Side-chain edits in a minibinder against a lipoprotein-sorting protein

The starting design is a helical minibinder of 94 residues, modelled against an outer membrane lipoprotein-sorting protein from Desulfobulbales. Its first helix lies along a helix near the target's C-terminus, its second meets a group of aromatic residues, and its fourth and fifth reach further loops and another helix. All structures and effects described here come from computation, with none measured by experiment.

Target sequence: MPFLQRKQSTPHYKLRSEIEQLLRTAGIHTGMWARSGNLQESKRATPTEDGGFEWVLTTEKPTLVWDWKRWEFVYEVLLADGMLVPANGQVVLLDSHSRYSVKDVLGHVRDFSETDAGEYAARSGIVYFAEDADSQAAKQKVEGRHITDGSVGYKQIKSIWIPEGDEASVRGRTFEGPLRVTYEWSLMEFSITPIGADVLAKVRDLHSLCGA

Starting binder sequence: MDEKIKLAAELVELVKDDPEIAIVLAGAMKGMSKEEVKEVFRQLDEETLERFAESNAIFLGVPGDEDLLLEAWKVHGLTELAEAYEEVKEERKQ

This is the structural model for those sequences.
Amino acid sequence: MPFLQRKQSTPHYKLRSEIEQLLRTAGIHTGMWARSGNLQESKRATPTEDGGFEWVLTTEKPTLVWDWKRWEFVYEVLLADGMLVPANGQVVLLDSHSRYSVKDVLGHVRDFSETDAGEYAARSGIVYFAEDADSQAAKQKVEGRHITDGSVGYKQIKSIWIPEGDEASVRGRTFEGPLRVTYEWSLMEFSITPIGADVLAKVRDLHSLCGA
Amino acid sequence: MDEKIKLAAELVELVKDDPEIAIVLAGAMKGMSKEEVKEVFRQLDEETLERFAESNAIFLGVPGDEDLLLEAWKVHGLTELAEAYEEVKEERKQ
Repeated sequence: MPFLQRKQSTPHYKLRSEIEQLLRTAGIHTGMWARSGNLQESKRATPTEDGGFEWVLTTEKPTLVWDWKRWEFVYEVLLADGMLVPANGQVVLLDSHSRYSVKDVLGHVRDFSETDAGEYAARSGIVYFAEDADSQAAKQKVEGRHITDGSVGYKQIKSIWIPEGDEASVRGRTFEGPLRVTYEWSLMEFSITPIGADVLAKVRDLHSLCGA
Repeated sequence: MDEKIKLAAELVELVKDDPEIAIVLAGAMKGMSKEEVKEVFRQLDEETLERFAESNAIFLGVPGDEDLLLEAWKVHGLTELAEAYEEVKEERKQ
């Protein structure tokens, strides 16, 4: 869309304040989804009799994420009992959190349950790969242990920021800051990813070098 | 070459096709001066720079529109990045 500060070469301009509001709304909307750096190894996924894989999707282990409101890296806990399951009972299985084409869809995840993964409360589900050639190739890589990790994509609904030196009670449990505790969230997708939290750690290293 | 400039250029190569991480990288570069960001972009070939910019545009809700991308970056506090991008693109036109 054209801007009022530009030499007019289009038939329409919007007021600067309207353009700014549109851009802020668009950016906020686009940034509502997050991906977890809490990677769940495929080698611990358990085959089911109907051709699925029971997989720990995420745990309550604190995970490094980028906080758009604070404009900095923070640790976040996603409470396992705070996960909202979609009304149709399933989410898409994606290639590397990619949401731009139906080709990014590798299958679906359903039949969610609460469980434990080591010392952490966790959520699991049954992962099913679609029958098309690309999805079956991904399944074979999981079966052959060439694809190592899965991670949830989610939308935050209710969170609390706990500053350094503070603590808070969240759903009857005590957490110490600095920490973001997300106690209500929507599962949007589960992804198979060859790359994950280590790229974010490198971006965090850059952020530190830049004096943030 | 400055350590942060080298690291930033390497990270752009890694994330140029991932809108969600590309915009986080843009945010991480906010503390760099315009001249430092220009030096990062000069390390990149035109295709890489354009893919990084398009990934940012996709995340910010303005795909395929560089003029809106520049404004979206500025609205979100990334003015040095926007100016550096514009200036490097202009330098490459001769």

Binder L7, A8 and L11 rest against L206 of the target, while binder I23, V24 and K30 lie among the target's W66, W68, W71 and F73. Each candidate carries one binder edit and is compared with the parent sequence, the best design up to that point.

The candidate with E20Y comes out far ahead in the prediction and becomes the parent sequence. In the second helix, the glutamate formed salt bridges with the target's R35 and R99. The tyrosine instead lies against target A34, and binder D18 gains a hydrogen bond to target T193. An aromatic ring may suit this site by covering more surface than a carboxylate, whose exposed salt bridges must compete with water.

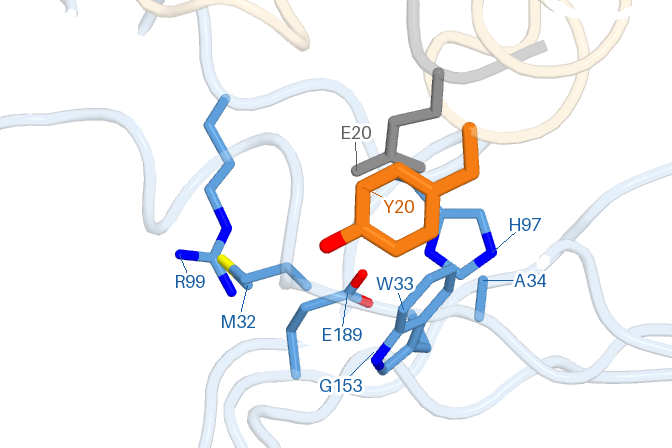
E20Y near target A34 and R99, with the old side chain in gray, the new one in orange and target residues in blue. Throughout, dashed lines are the polar contacts of just the one model drawn; the text goes by what most predictions agree on, which may be fewer bonds.

G27A, further along the same helix, is predicted to boost binding and is carried forward. The glycine offered only a backbone hydrogen bond to target W71. Alanine keeps that bond and sets its methyl group against the target's W66, W68 and W71. It probably fills a small hollow among the rings, and alanine also favors a helix more than glycine does.

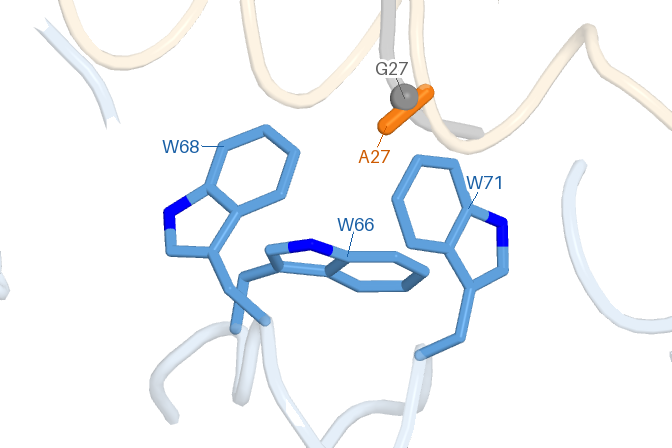
G27A beside target W66, W68 and W71.

With A72V, in the fifth helix, predicted binding is about the same, and the parent sequence stays. The alanine sat against target L23, which the valine merely grazes. Binder E71 also loses its salt bridge to target R16, and binder V75 its contact with target R24, at no evident net cost.

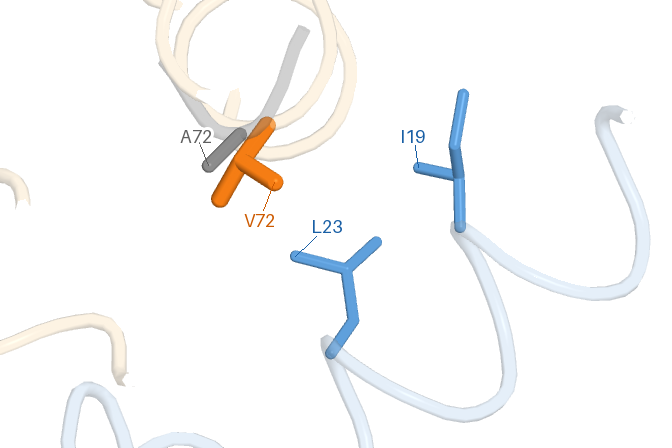
A72V with target I19 and L23.

L11R falls far behind in the prediction and is discarded. The leucine of the first helix nestled against the target's K202, V203 and L206, whereas the arginine variant cannot be placed reliably on the target. A likely cause is the introduction of a long, positively charged side chain into a largely nonpolar patch beside a lysine.

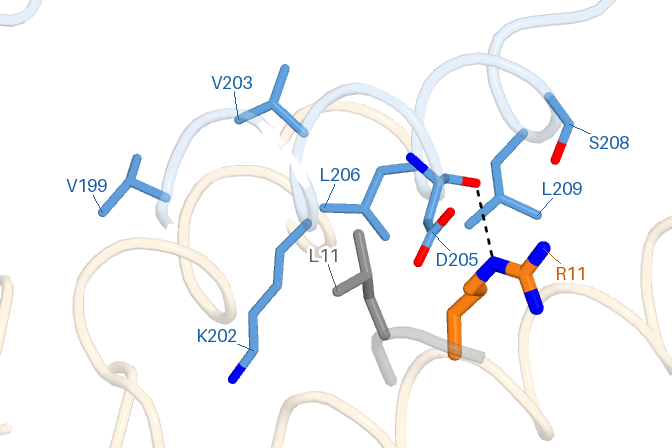
L11R alongside target K202, V203 and L206.

A28G is predicted to diminish binding sharply and is not kept. In the second helix, the alanine touched target H207. The glycine and binder V24 now make backbone hydrogen bonds to that histidine, but binder D18 and A27 lose their bonds to target T193 and W71, and binder P19 leaves target S98. Removing the methyl group may loosen the helix or alter its seating, which the new bonds apparently cannot offset.

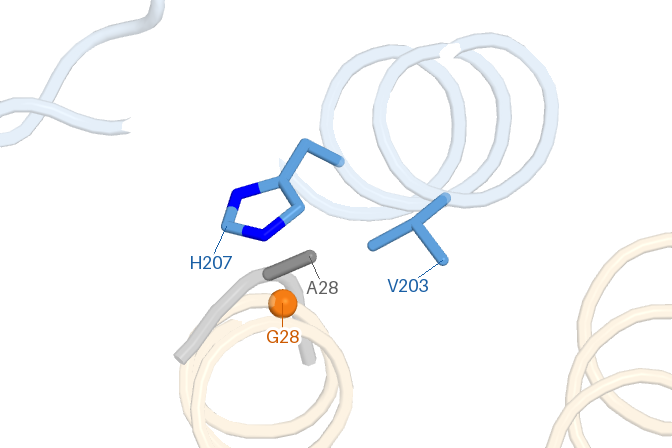
A28G near target V203 and H207.

The I58M candidate finishes roughly level in the prediction, so isoleucine remains. This residue of the fourth helix leans on target Y100, and methionine keeps that contact while also reaching target R99. Either hydrophobic side chain seems adequate here.

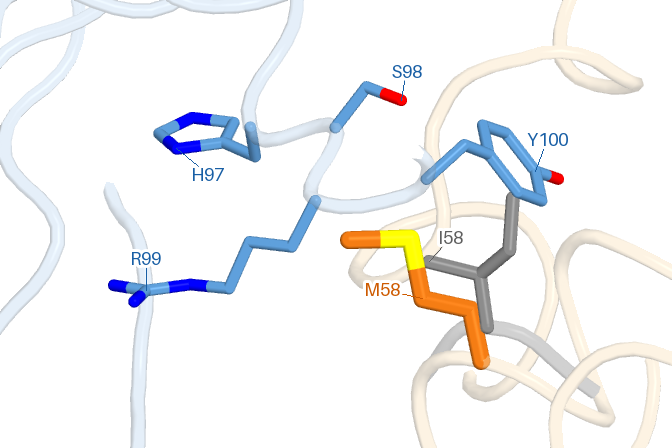
I58M beside target R99 and Y100.

E66Q makes little difference to predicted binding and is set aside. Neither side chain at this fifth-helix position contacts the target consistently, which may be why the charge is dispensable. Elsewhere, binder Y20 and H76 gain contacts with target H97 and H29, respectively, while binder V75 loses target R24.

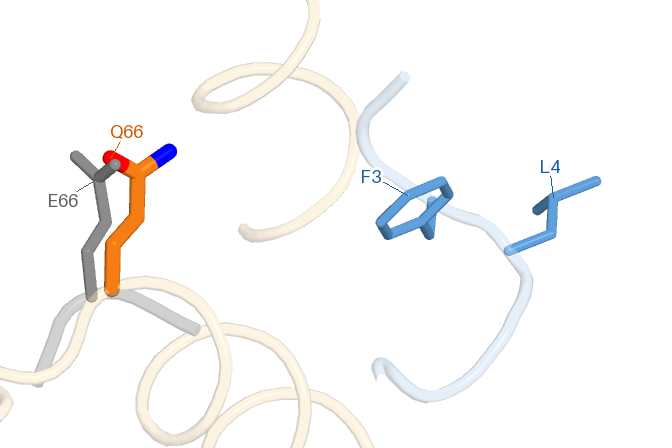
E66Q with target F3 and L4.

For A57I the prediction puts the candidate far behind, and the parent sequence stands. Neither residue at this fourth-helix position has a lasting contact with the target, yet the binder shifts. Its E54 reaches target Y100, but its D18 and A27 lose their hydrogen bonds to the target and its L60 parts from target I28. The bulky, branched isoleucine may disturb the binder's own packing, although the contacts cannot establish this.

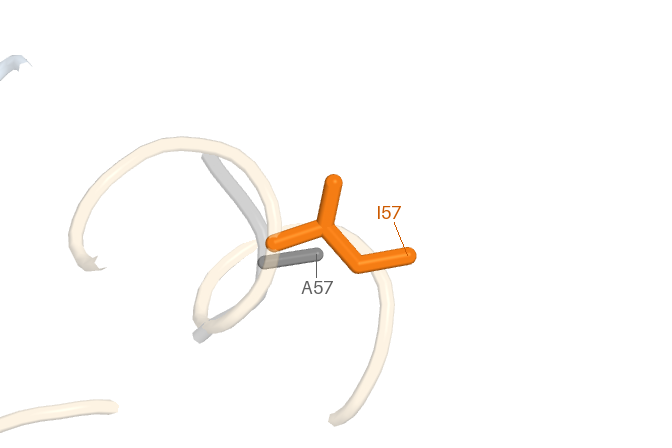
A57I, with the old binder laid onto the new pose and no target residue close enough to be drawn.

Predicted binding is greatly diminished by D18T, which is dropped. The aspartate, in the loop before the second helix, hydrogen-bonded to target T193 and touched target I195. With threonine, no dependable arrangement of the complex emerges. A branched, neutral side chain may be unable to reproduce the carboxylate's bond or its support for the start of the helix.

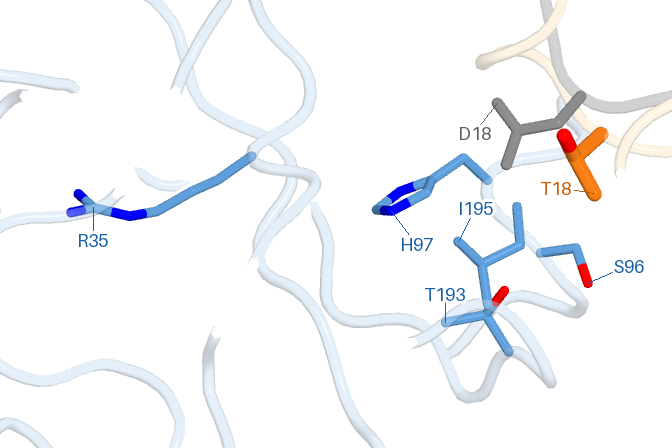
D18T near target R35, T193 and I195.

V24S also leaves its candidate far behind in the prediction and goes no further. The valine of the second helix pressed against the target's W66 and F73, while serine only brushes these and target L200 and V203. Binder P19 and L60 lose contacts too, and the bond from binder A27 to target W71 disappears. A small hydroxyl-bearing side chain probably leaves this hydrophobic site underfilled.

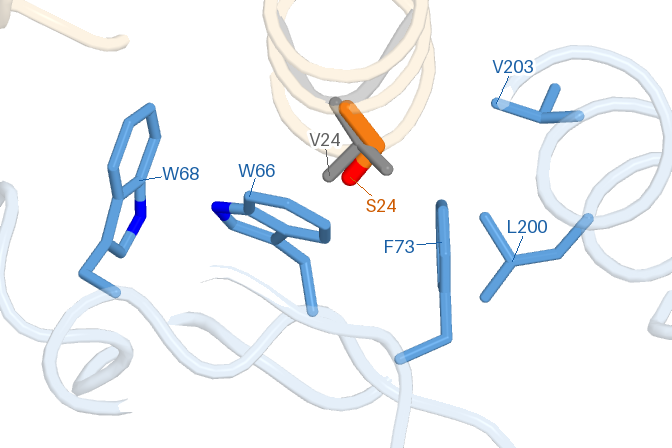
V24S among target W66, F73, L200 and V203.

G31S leaves predicted binding essentially unchanged and is not adopted. The glycine, in the loop after the second helix, scarcely met target C210, and serine forms a hydrogen bond to that residue's backbone. Such a peripheral bond may be worth little more than the bonds to water it replaces.

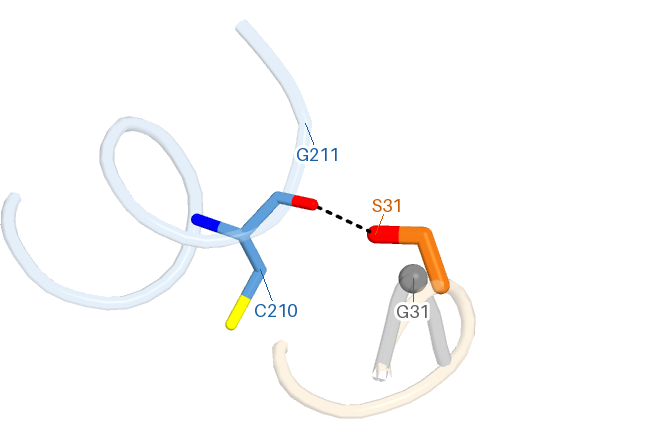
G31S next to target C210 and G211.

The charge reversal E10K neither boosts nor diminishes predicted binding appreciably, and the parent sequence is retained. Both side chains at this first-helix position lack a persistent partner on the target, which plausibly explains the tolerance.

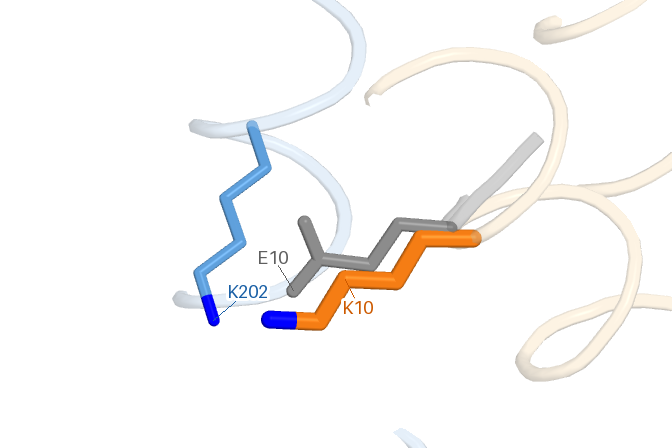
E10K with target K202.

E71M comes out about even in the prediction and is not carried forward. In the fifth helix, it exchanges a salt bridge with target R16 for nonpolar contact with target I19 and L23. The two kinds of interaction appear to be of similar value here.

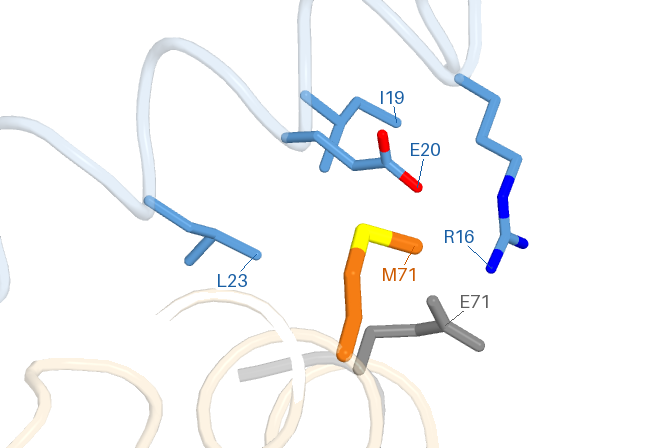
E71M facing target R16, I19 and L23.

With L60M the prediction hardly moves, so leucine stays. This fourth-helix residue rested on target I28, whereas methionine only skims the target's A26, G27 and T30. Binder F59 gains a contact with target T30, perhaps compensating for the looser fit.

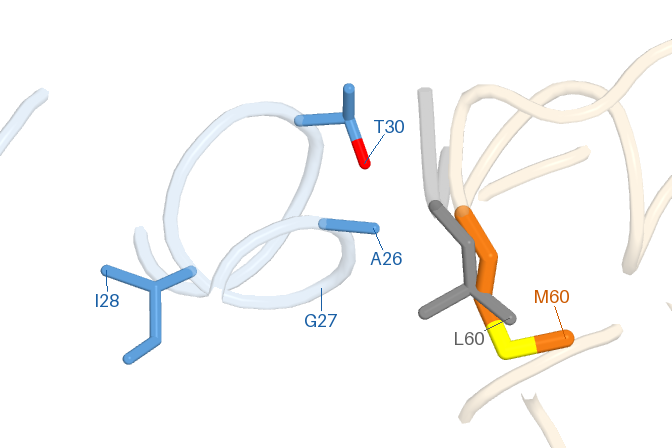
L60M near target A26, G27, I28 and T30.

L14M yields much the same predicted binding and is passed over. The first-helix leucine made only glancing contact with target I195 and V199, and methionine settles more firmly against V199. The closer fit may be offset by the cost of ordering a more flexible side chain.

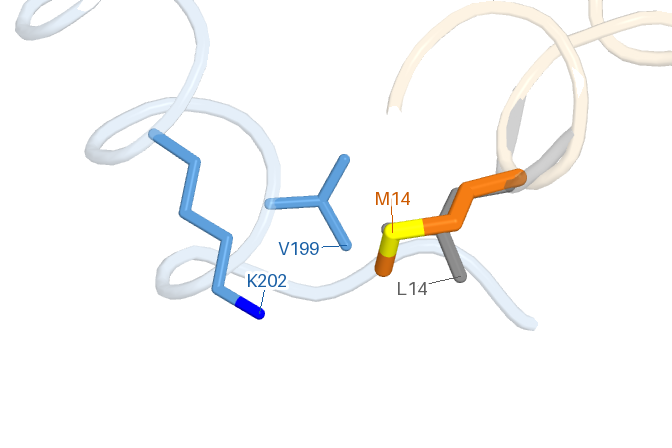
L14M beside target V199 and K202.

The V62A candidate keeps pace in the prediction without replacing the parent sequence. This loop valine only just reached target L23, and alanine has no regular contact with the target. So marginal an interaction presumably contributed little.

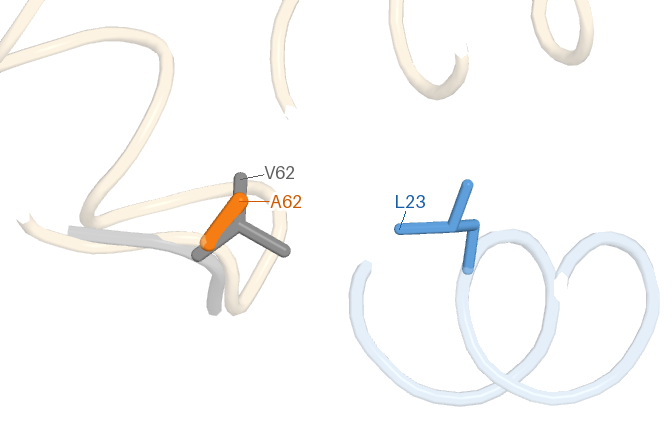
V62A with target L23.

D65N has no clear effect on predicted binding and is left out. The loop aspartate lightly touched target T10, the asparagine finds no consistent partner, and binder A72 loses its contact with target L23. Neither lost contact appears essential.

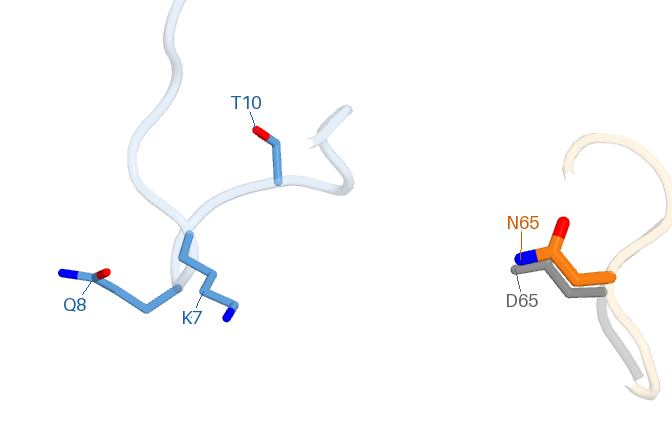
D65N near target K7, Q8 and T10.

The best design overall combines E20Y and G27A. It comes out far ahead of the starting design in the prediction, and its interface is modelled with confidence.

Final binder sequence: MDEKIKLAAELVELVKDDPYIAIVLAAAMKGMSKEEVKEVFRQLDEETLERFAESNAIFLGVPGDEDLLLEAWKVHGLTELAEAYEEVKEERKQ

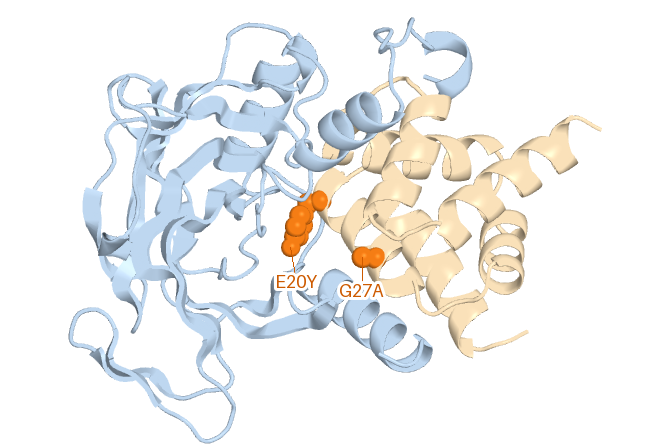
The final complex, with the target in pale blue, the binder in pale orange and the side chains at the E20Y and G27A sites as orange spheres.

For this target, the predictions favor an interface carried by the binder's first two helices and the loop between them. They prefer tyrosine to glutamate at binder position 20, against target A34, and alanine to glycine at positions 27 and 28, against the target's tryptophans and H207, respectively. They also favor a hydrophobic leucine at binder position 11 for target V203 and L206, valine at 24 for target W66 and F73, and aspartate at 18 to bond with target T193.

The changes to avoid, by the same predictions, are a positive charge at binder position 11, threonine at 18, a small polar residue at 24, glycine at 28 and a bulky branched residue at 57, even though that position makes no consistent contact. Binder positions 10, 14, 31, 58, 60, 62, 65, 66, 71 and 72 tolerate the substitutions tried, but new contacts there bring no clear predicted gain.